Interviewer: The starting design is a 67-residue minibinder against a molybdopterin cofactor biosynthesis MoaD-related C-terminal domain-containing protein from unclassified Chloroflexota.

The target sequence is: MFQHIYELRSMPLWLLQIYLEEVNGILQENGWYIGPGWRAKIEKMNDFHIGSLSVGQVRLEWWGDEVANKEILPKLEQKMIRAGG

The binder starts as: MMEYIRRALAIVDRYGADPARANREFERLVDEFYRVNGAGDPMVQAQAAMLRLIFNSRMDKWLEANQ

The two are predicted to dock like this:
């Protein structure tokens, strides 16, 4: 499997959870999302502030086989690009 | 712009318990904002980015307060 790491500004944890579910990820008791040929873990990073706004940051650790990285990961990346602005 | 901010915050107030629904309603609001104001204008793009920050921040606070 091949690893991809994303550090996403302006991405709240709840939204990344929604995106992982939209690509058929299922949250396991160990905190990993599992899908066909892939697994992913997300974690909250420290917030930063713009005036009175608190802006979330999240880290996505993705592991996928060749098929998942070719067929599924690009769909997730498009969602992450749209949300980040 | 103030009207779009008010509407974004109202979406959180109404749908915060259902983040997937809230996000769908917010994306419709952003689509409307672009349609009305012109998606190609850099100022409109910056305003939409600010609108997203405001919505996401309020959702974070809503979810934190209602756990």
């Amino acid at each position: 499997m091949f690893q991809h790491i994303y550090e996403l500004r302006s991405m709240p944890l709840w939204l990344l959870q929604i995106y992982l579910e939209e690509v058929n990820g299922i949250l396991q008791e160990n905190g990993w999302y599992i899908g066909p040929g892939w697994r992913a873990k997300i974690e909250k990073m420290n917030d930063f502030h713009i005036g009175s706004l608190s802006v979330g940051q999240v880290r996505l650790e993705w592991w996928g086989d060749e098929v998942a990285n070719k067929e599924i990961l690009p769909k997730l990346e498009q969602k992450m690009i749209r949300a980040g602005g | 712009m103030m009207e779009y901010i008010r509407r974004a915050l109202a979406i959180v107030d109404r749908y915060g318990a259902d983040p997937a629904r809230a996000n769908r309603e917010f994306e419709r609001l952003v689509d409307e904002f672009y349609r009305v104001n012109g998606a190609g204008d850099p100022m409109v793009q910056a305003q939409a980015a600010m609108l997203r920050l405001i919505f996401n921040s309020r959702m974070d606070k809503w979810l934190e307060a209602n756990q």

How does it sit?

Designer: All structures and outcomes here are computed predictions, with nothing measured. The binder presents its second and third helices. Its P19, N23, F55, M59 and L63 surround the target's helical W14, to which binder D60 hydrogen-bonds. Binder A20, N23 and N56 touch target I18, L15 and P12, respectively, while binder L53 and I54 meet the target's strand residues V55 and L53.

Interviewer: What does P19M do in the second helix?

Designer: It makes a poorer predicted binder. Proline rests against target W14, and with the longer, flexible methionine the binder has no reliable placement. The compact ring may fit better, so proline stays.

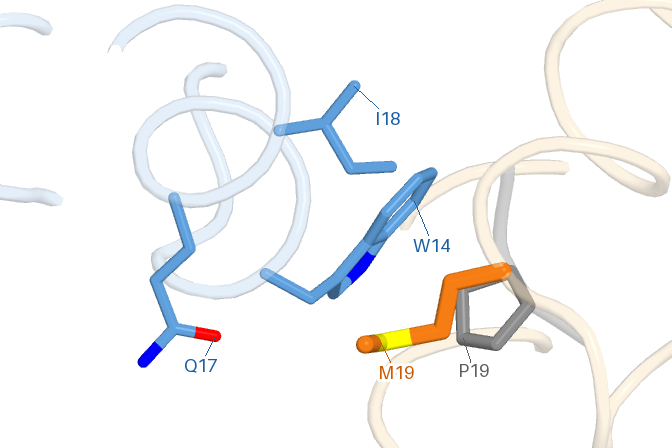
P19M beside target W14, Q17 and I18, with the old side chain gray, the new one orange and target residues blue. Here and below, any dashes link polar atoms that lie close in one sampled model; only those that persist from model to model count as bonds in the text.

Interviewer: And N23E, a turn further along?

Designer: That candidate is predicted to bind more tightly. Asparagine touches target W14 and L15, whereas glutamate lies against L15 and I18. Binder D31 gains a salt bridge to target R82 and binder N56 reaches W14, although binder P19 and L53 loosen their contacts. The benefit may come from this wider adjustment. This becomes the best design so far.

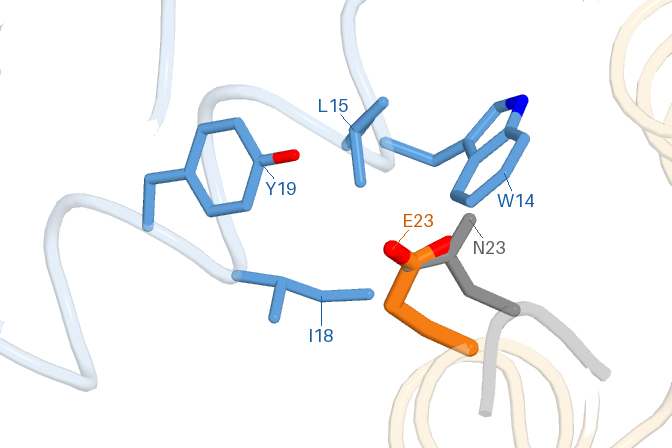
N23E with target W14, L15, I18 and Y19.

Interviewer: What about adding A20R?

Designer: The result is a predicted loss. Alanine only grazes target I18. Arginine packs there and forms a salt bridge with target E21, but binder N56 loses W14. The new charge pair apparently doesn't repay the cost of accommodating a long side chain.

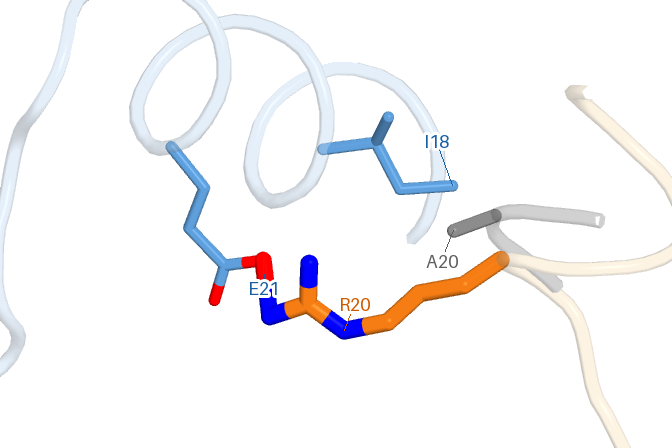
A20R with target I18 and E21.

Interviewer: How does N56Y fare in the third helix?

Designer: It is less likely to bind, by the model. Asparagine sits against target P12 and W14. Tyrosine also reaches target S10 and L15 and hydrogen-bonds to the backbone of A83. However, the binder shifts and its F55 leaves W14, suggesting that the ring is too bulky.

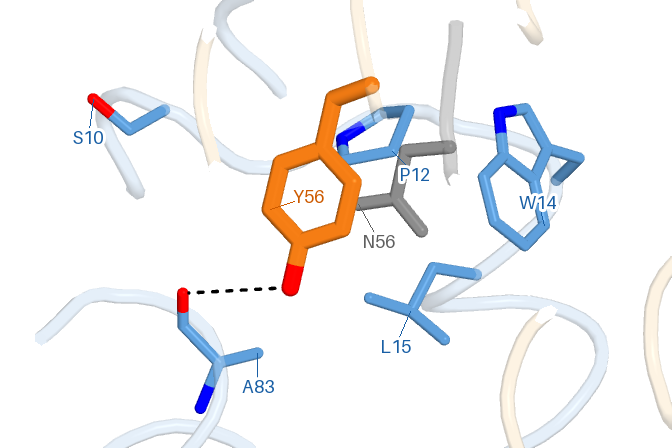
N56Y among target S10, P12, W14, L15 and A83.

Interviewer: And D60T?

Designer: Predicted binding is essentially unchanged. Threonine's hydroxyl can accept a hydrogen bond, as aspartate's carboxylate can, and the bond to target W14 persists. The best design so far still carries only N23E.

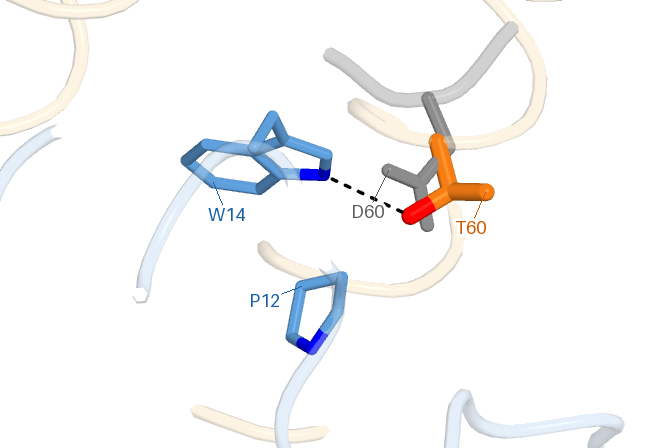
D60T near target P12 and W14.

Interviewer: What happens with E23H?

Designer: A large predicted loss. Histidine keeps target L15 but trades I18 for W14, and binder N56 loses W14. Binder P19 and L53 regain their starting contacts. The ring seems to undo much of the arrangement that glutamate supports.

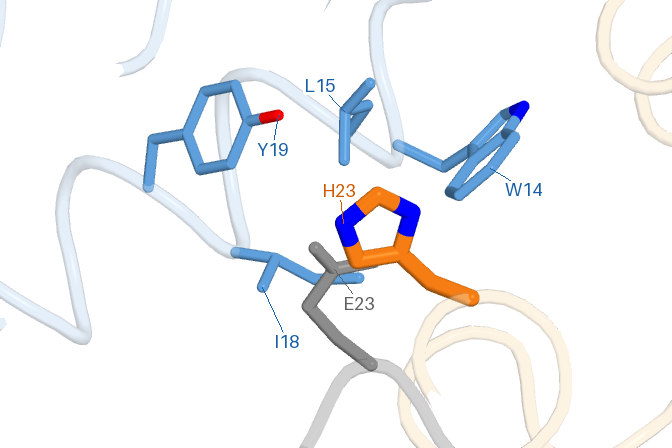
E23H with target W14, L15, I18 and Y19.

Interviewer: Suppose the binder takes L53N and F55L together?

Designer: It is predicted to bind more weakly. Binder L53 only brushes target S10, and asparagine there finds no lasting partner. Leucine at 55 still touches target W14, but the salt bridge from binder D31 to target R82 disappears. Neither swap can be blamed separately.

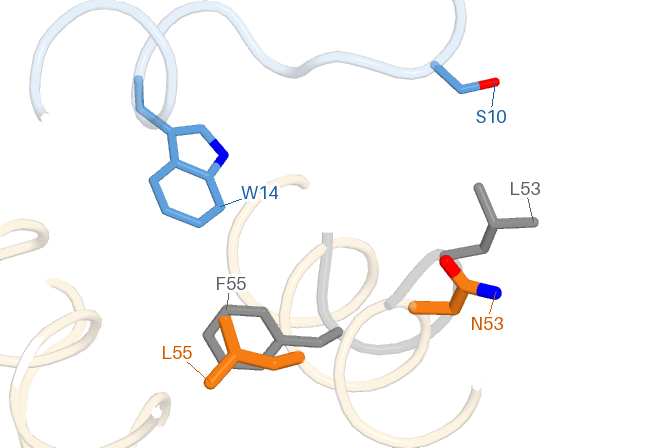
F55L and L53N with target S10 and W14.

Interviewer: And F55A alone?

Designer: This is a poorer predicted binder than the best design so far. Alanine loses phenylalanine's contact with target W14, and binder N56 lets go of W14 too. Binder E23 gains a hydrogen bond to target Y19 and binder R52 meets target A83, but these apparently cannot replace aromatic packing against tryptophan.

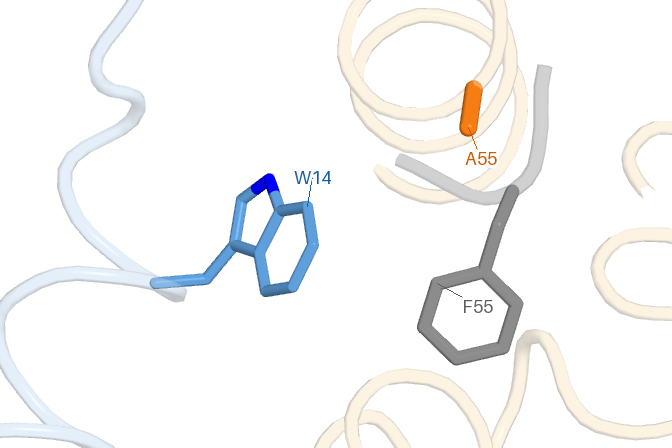
F55A beside target W14.

Interviewer: What does R52L do in the same helix?

Designer: The candidate is far less likely to bind, by the model. Arginine only skims target W14, L15, Y19 and A83, yet leucine leaves the binder's placement uncertain. Such light contacts don't explain so large an effect.

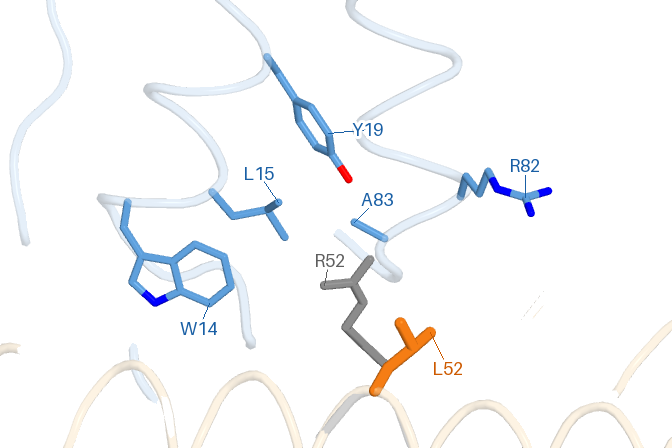
R52L laid onto the earlier design's pose, with target W14, L15, Y19, R82 and A83.

Interviewer: How about P19K with D31L?

Designer: Predicted binding is much weaker. Binder P19 lightly touches target W14 and I18, while D31 pairs with target R82. Leucine cannot make that salt bridge, and no dependable complex emerges. The lost charge may matter, but so may the lost proline.

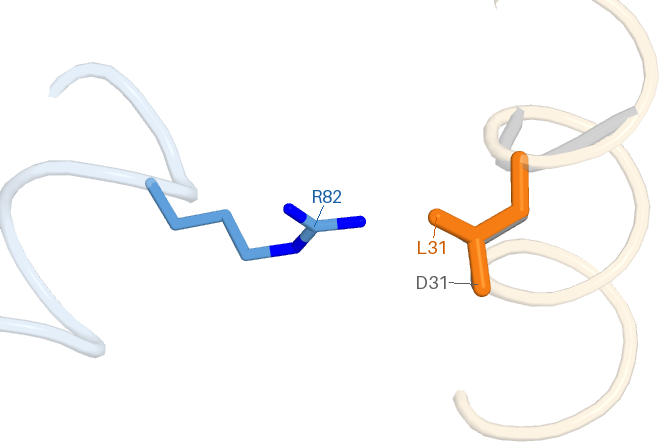
D31L laid onto the earlier design's pose, beside target R82.

Interviewer: And E23L?

Designer: It gives a much poorer predicted binder. Leucine touches target L15 and I18, just as glutamate does, but the binder moves. Its D60 gains a hydrogen bond to the backbone of target G56, while its D31 loses R82 and its N56 loses W14. Hydrophobic contact at 23 therefore seems insufficient to hold the arrangement.

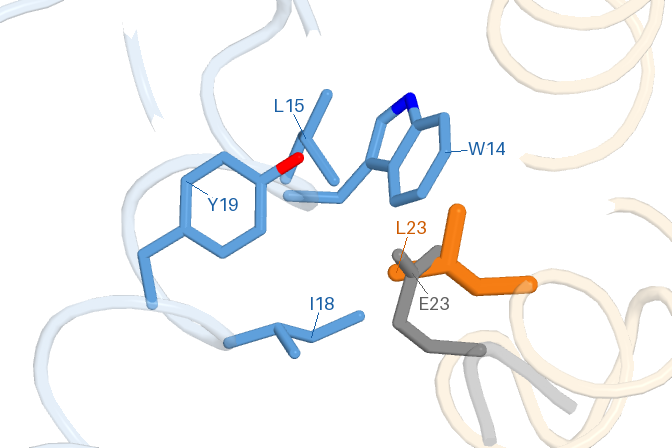
E23L with target W14, L15, I18 and Y19.

Interviewer: What comes of R52M?

Designer: The predicted loss is large. Methionine is long and flexible like arginine, but arginine's glancing contacts around target W14 and A83 give way to an unresolved placement. Since leucine fares similarly, the charge or hydrogen-bonding ability may be what counts.

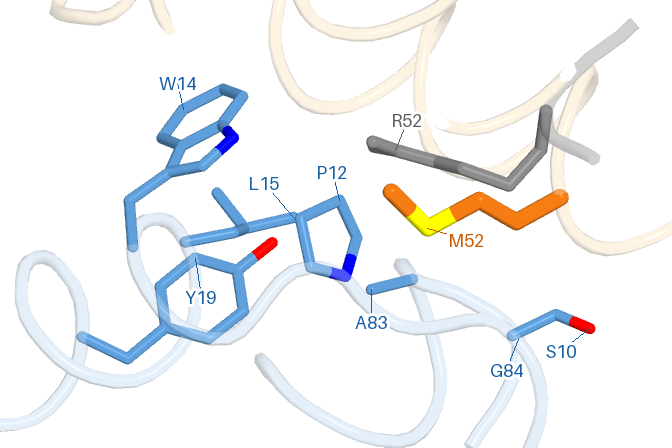
R52M among target S10, P12, W14, L15, Y19, A83 and G84.

Interviewer: And R52M combined with D60E?

Designer: That pair is predicted to bind far more weakly than the best design so far. It removes the arginine and lengthens the side chain that hydrogen-bonds to target W14, and the new contacts are too uncertain to read. R52M alone does comparable damage, so this says little about D60E.

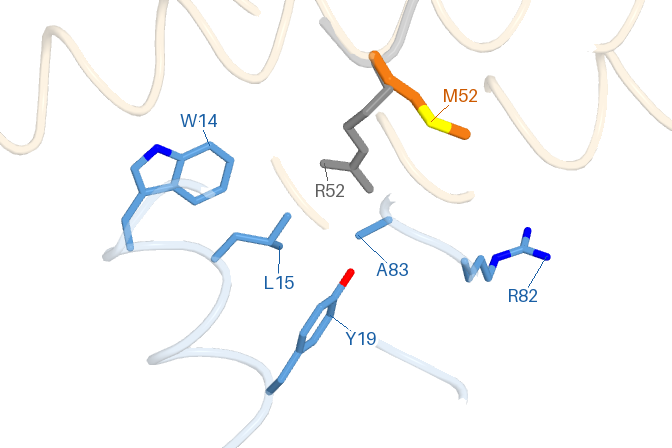
R52M laid onto the earlier design's pose, with target W14, L15, Y19, R82 and A83.

Interviewer: What about S57D, in the third helix?

Designer: It is more likely to bind, by the model. Serine has no consistent partner, whereas aspartate rests against target L53, and the binder's own L53 regains target V55. The slightly longer side chain may help seat this helix against the target's strand. S57D is carried forward with N23E.

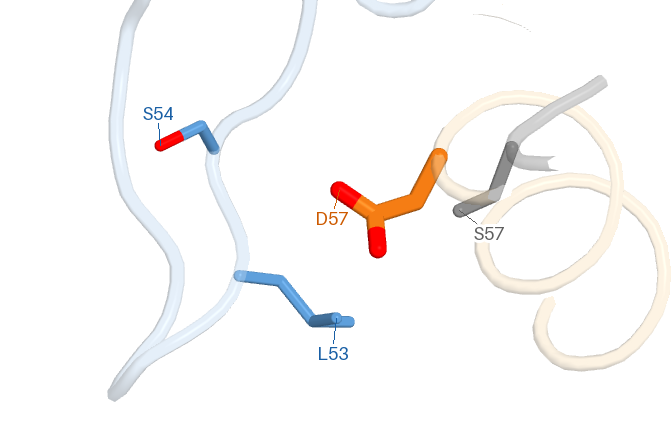
S57D beside target L53 and S54.

Interviewer: How does N56W do on that background?

Designer: It is a far poorer predicted binder. Asparagine fits against target P12 and W14, but with tryptophan no convincing placement appears. As with tyrosine, the likely problem is limited room.

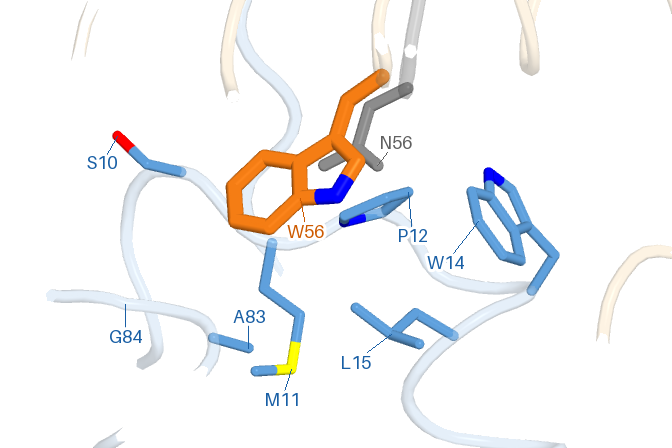
N56W among target S10, M11, P12, W14, L15, A83 and G84.

Interviewer: And D18S together with D60T?

Designer: They bring a predicted gain, and both are kept. Binder position 18 lies in a loop, with no stable target contact before or after, and threonine at 60 preserves the hydrogen bond to target W14. D60T alone is neutral without S57D, which hints at a role for D18S, but no candidate isolates it and these contacts don't explain the gain.

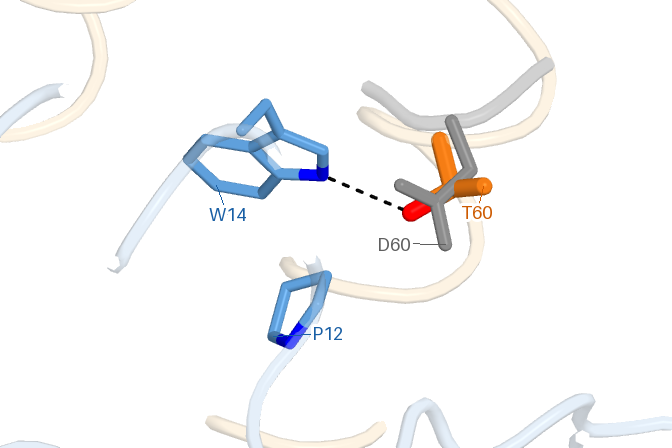
D60T with target P12 and W14.

Interviewer: Which design is best overall?

Designer: The one carrying D18S, N23E, S57D and D60T: MMEYIRRALAIVDRYGASPARAEREFERLVDEFYRVNGAGDPMVQAQAAMLRLIFNDRMTKWLEANQ

It is predicted to bind far more tightly than the start, with a confidently modelled interface. Target R82 now pairs with binder E27 in place of D31, and binder D57 and K61 hydrogen-bond to the backbone of target S54 and S52, respectively.

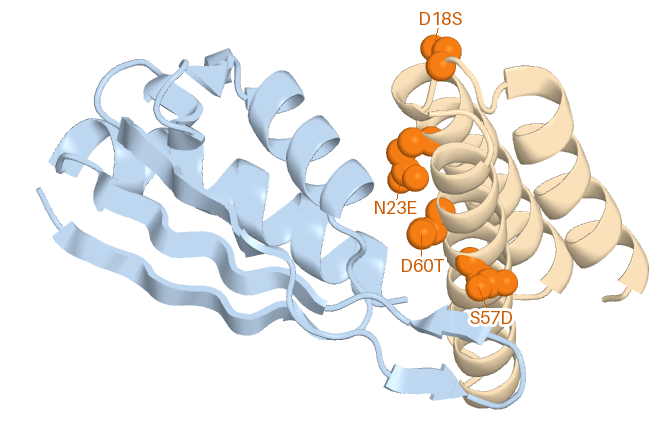
The whole final complex, with the target pale blue, the binder pale orange and side chains that differ from the start as orange spheres.

Interviewer: So what does this target want from a binder?

Designer: The predictions favor enclosing target W14 with an aromatic F55, hydrophobic M59 and L63, a compact N56 and a hydrogen-bond acceptor such as threonine or aspartate at 60. Along the target's strand and adjoining loop, they favor binder L53 and I54 for packing, with D57 and K61 bonding to the backbone. On the binder's second helix, they favor glutamate at 23 against target L15 and an acidic side chain within reach of target R82.

They also favor keeping binder P19, A20 and especially R52, despite their light contacts. The swaps to avoid, by the model, are large rings at 56, alanine at 55, histidine or leucine at 23, and hydrophobic replacements for the arginine at 52.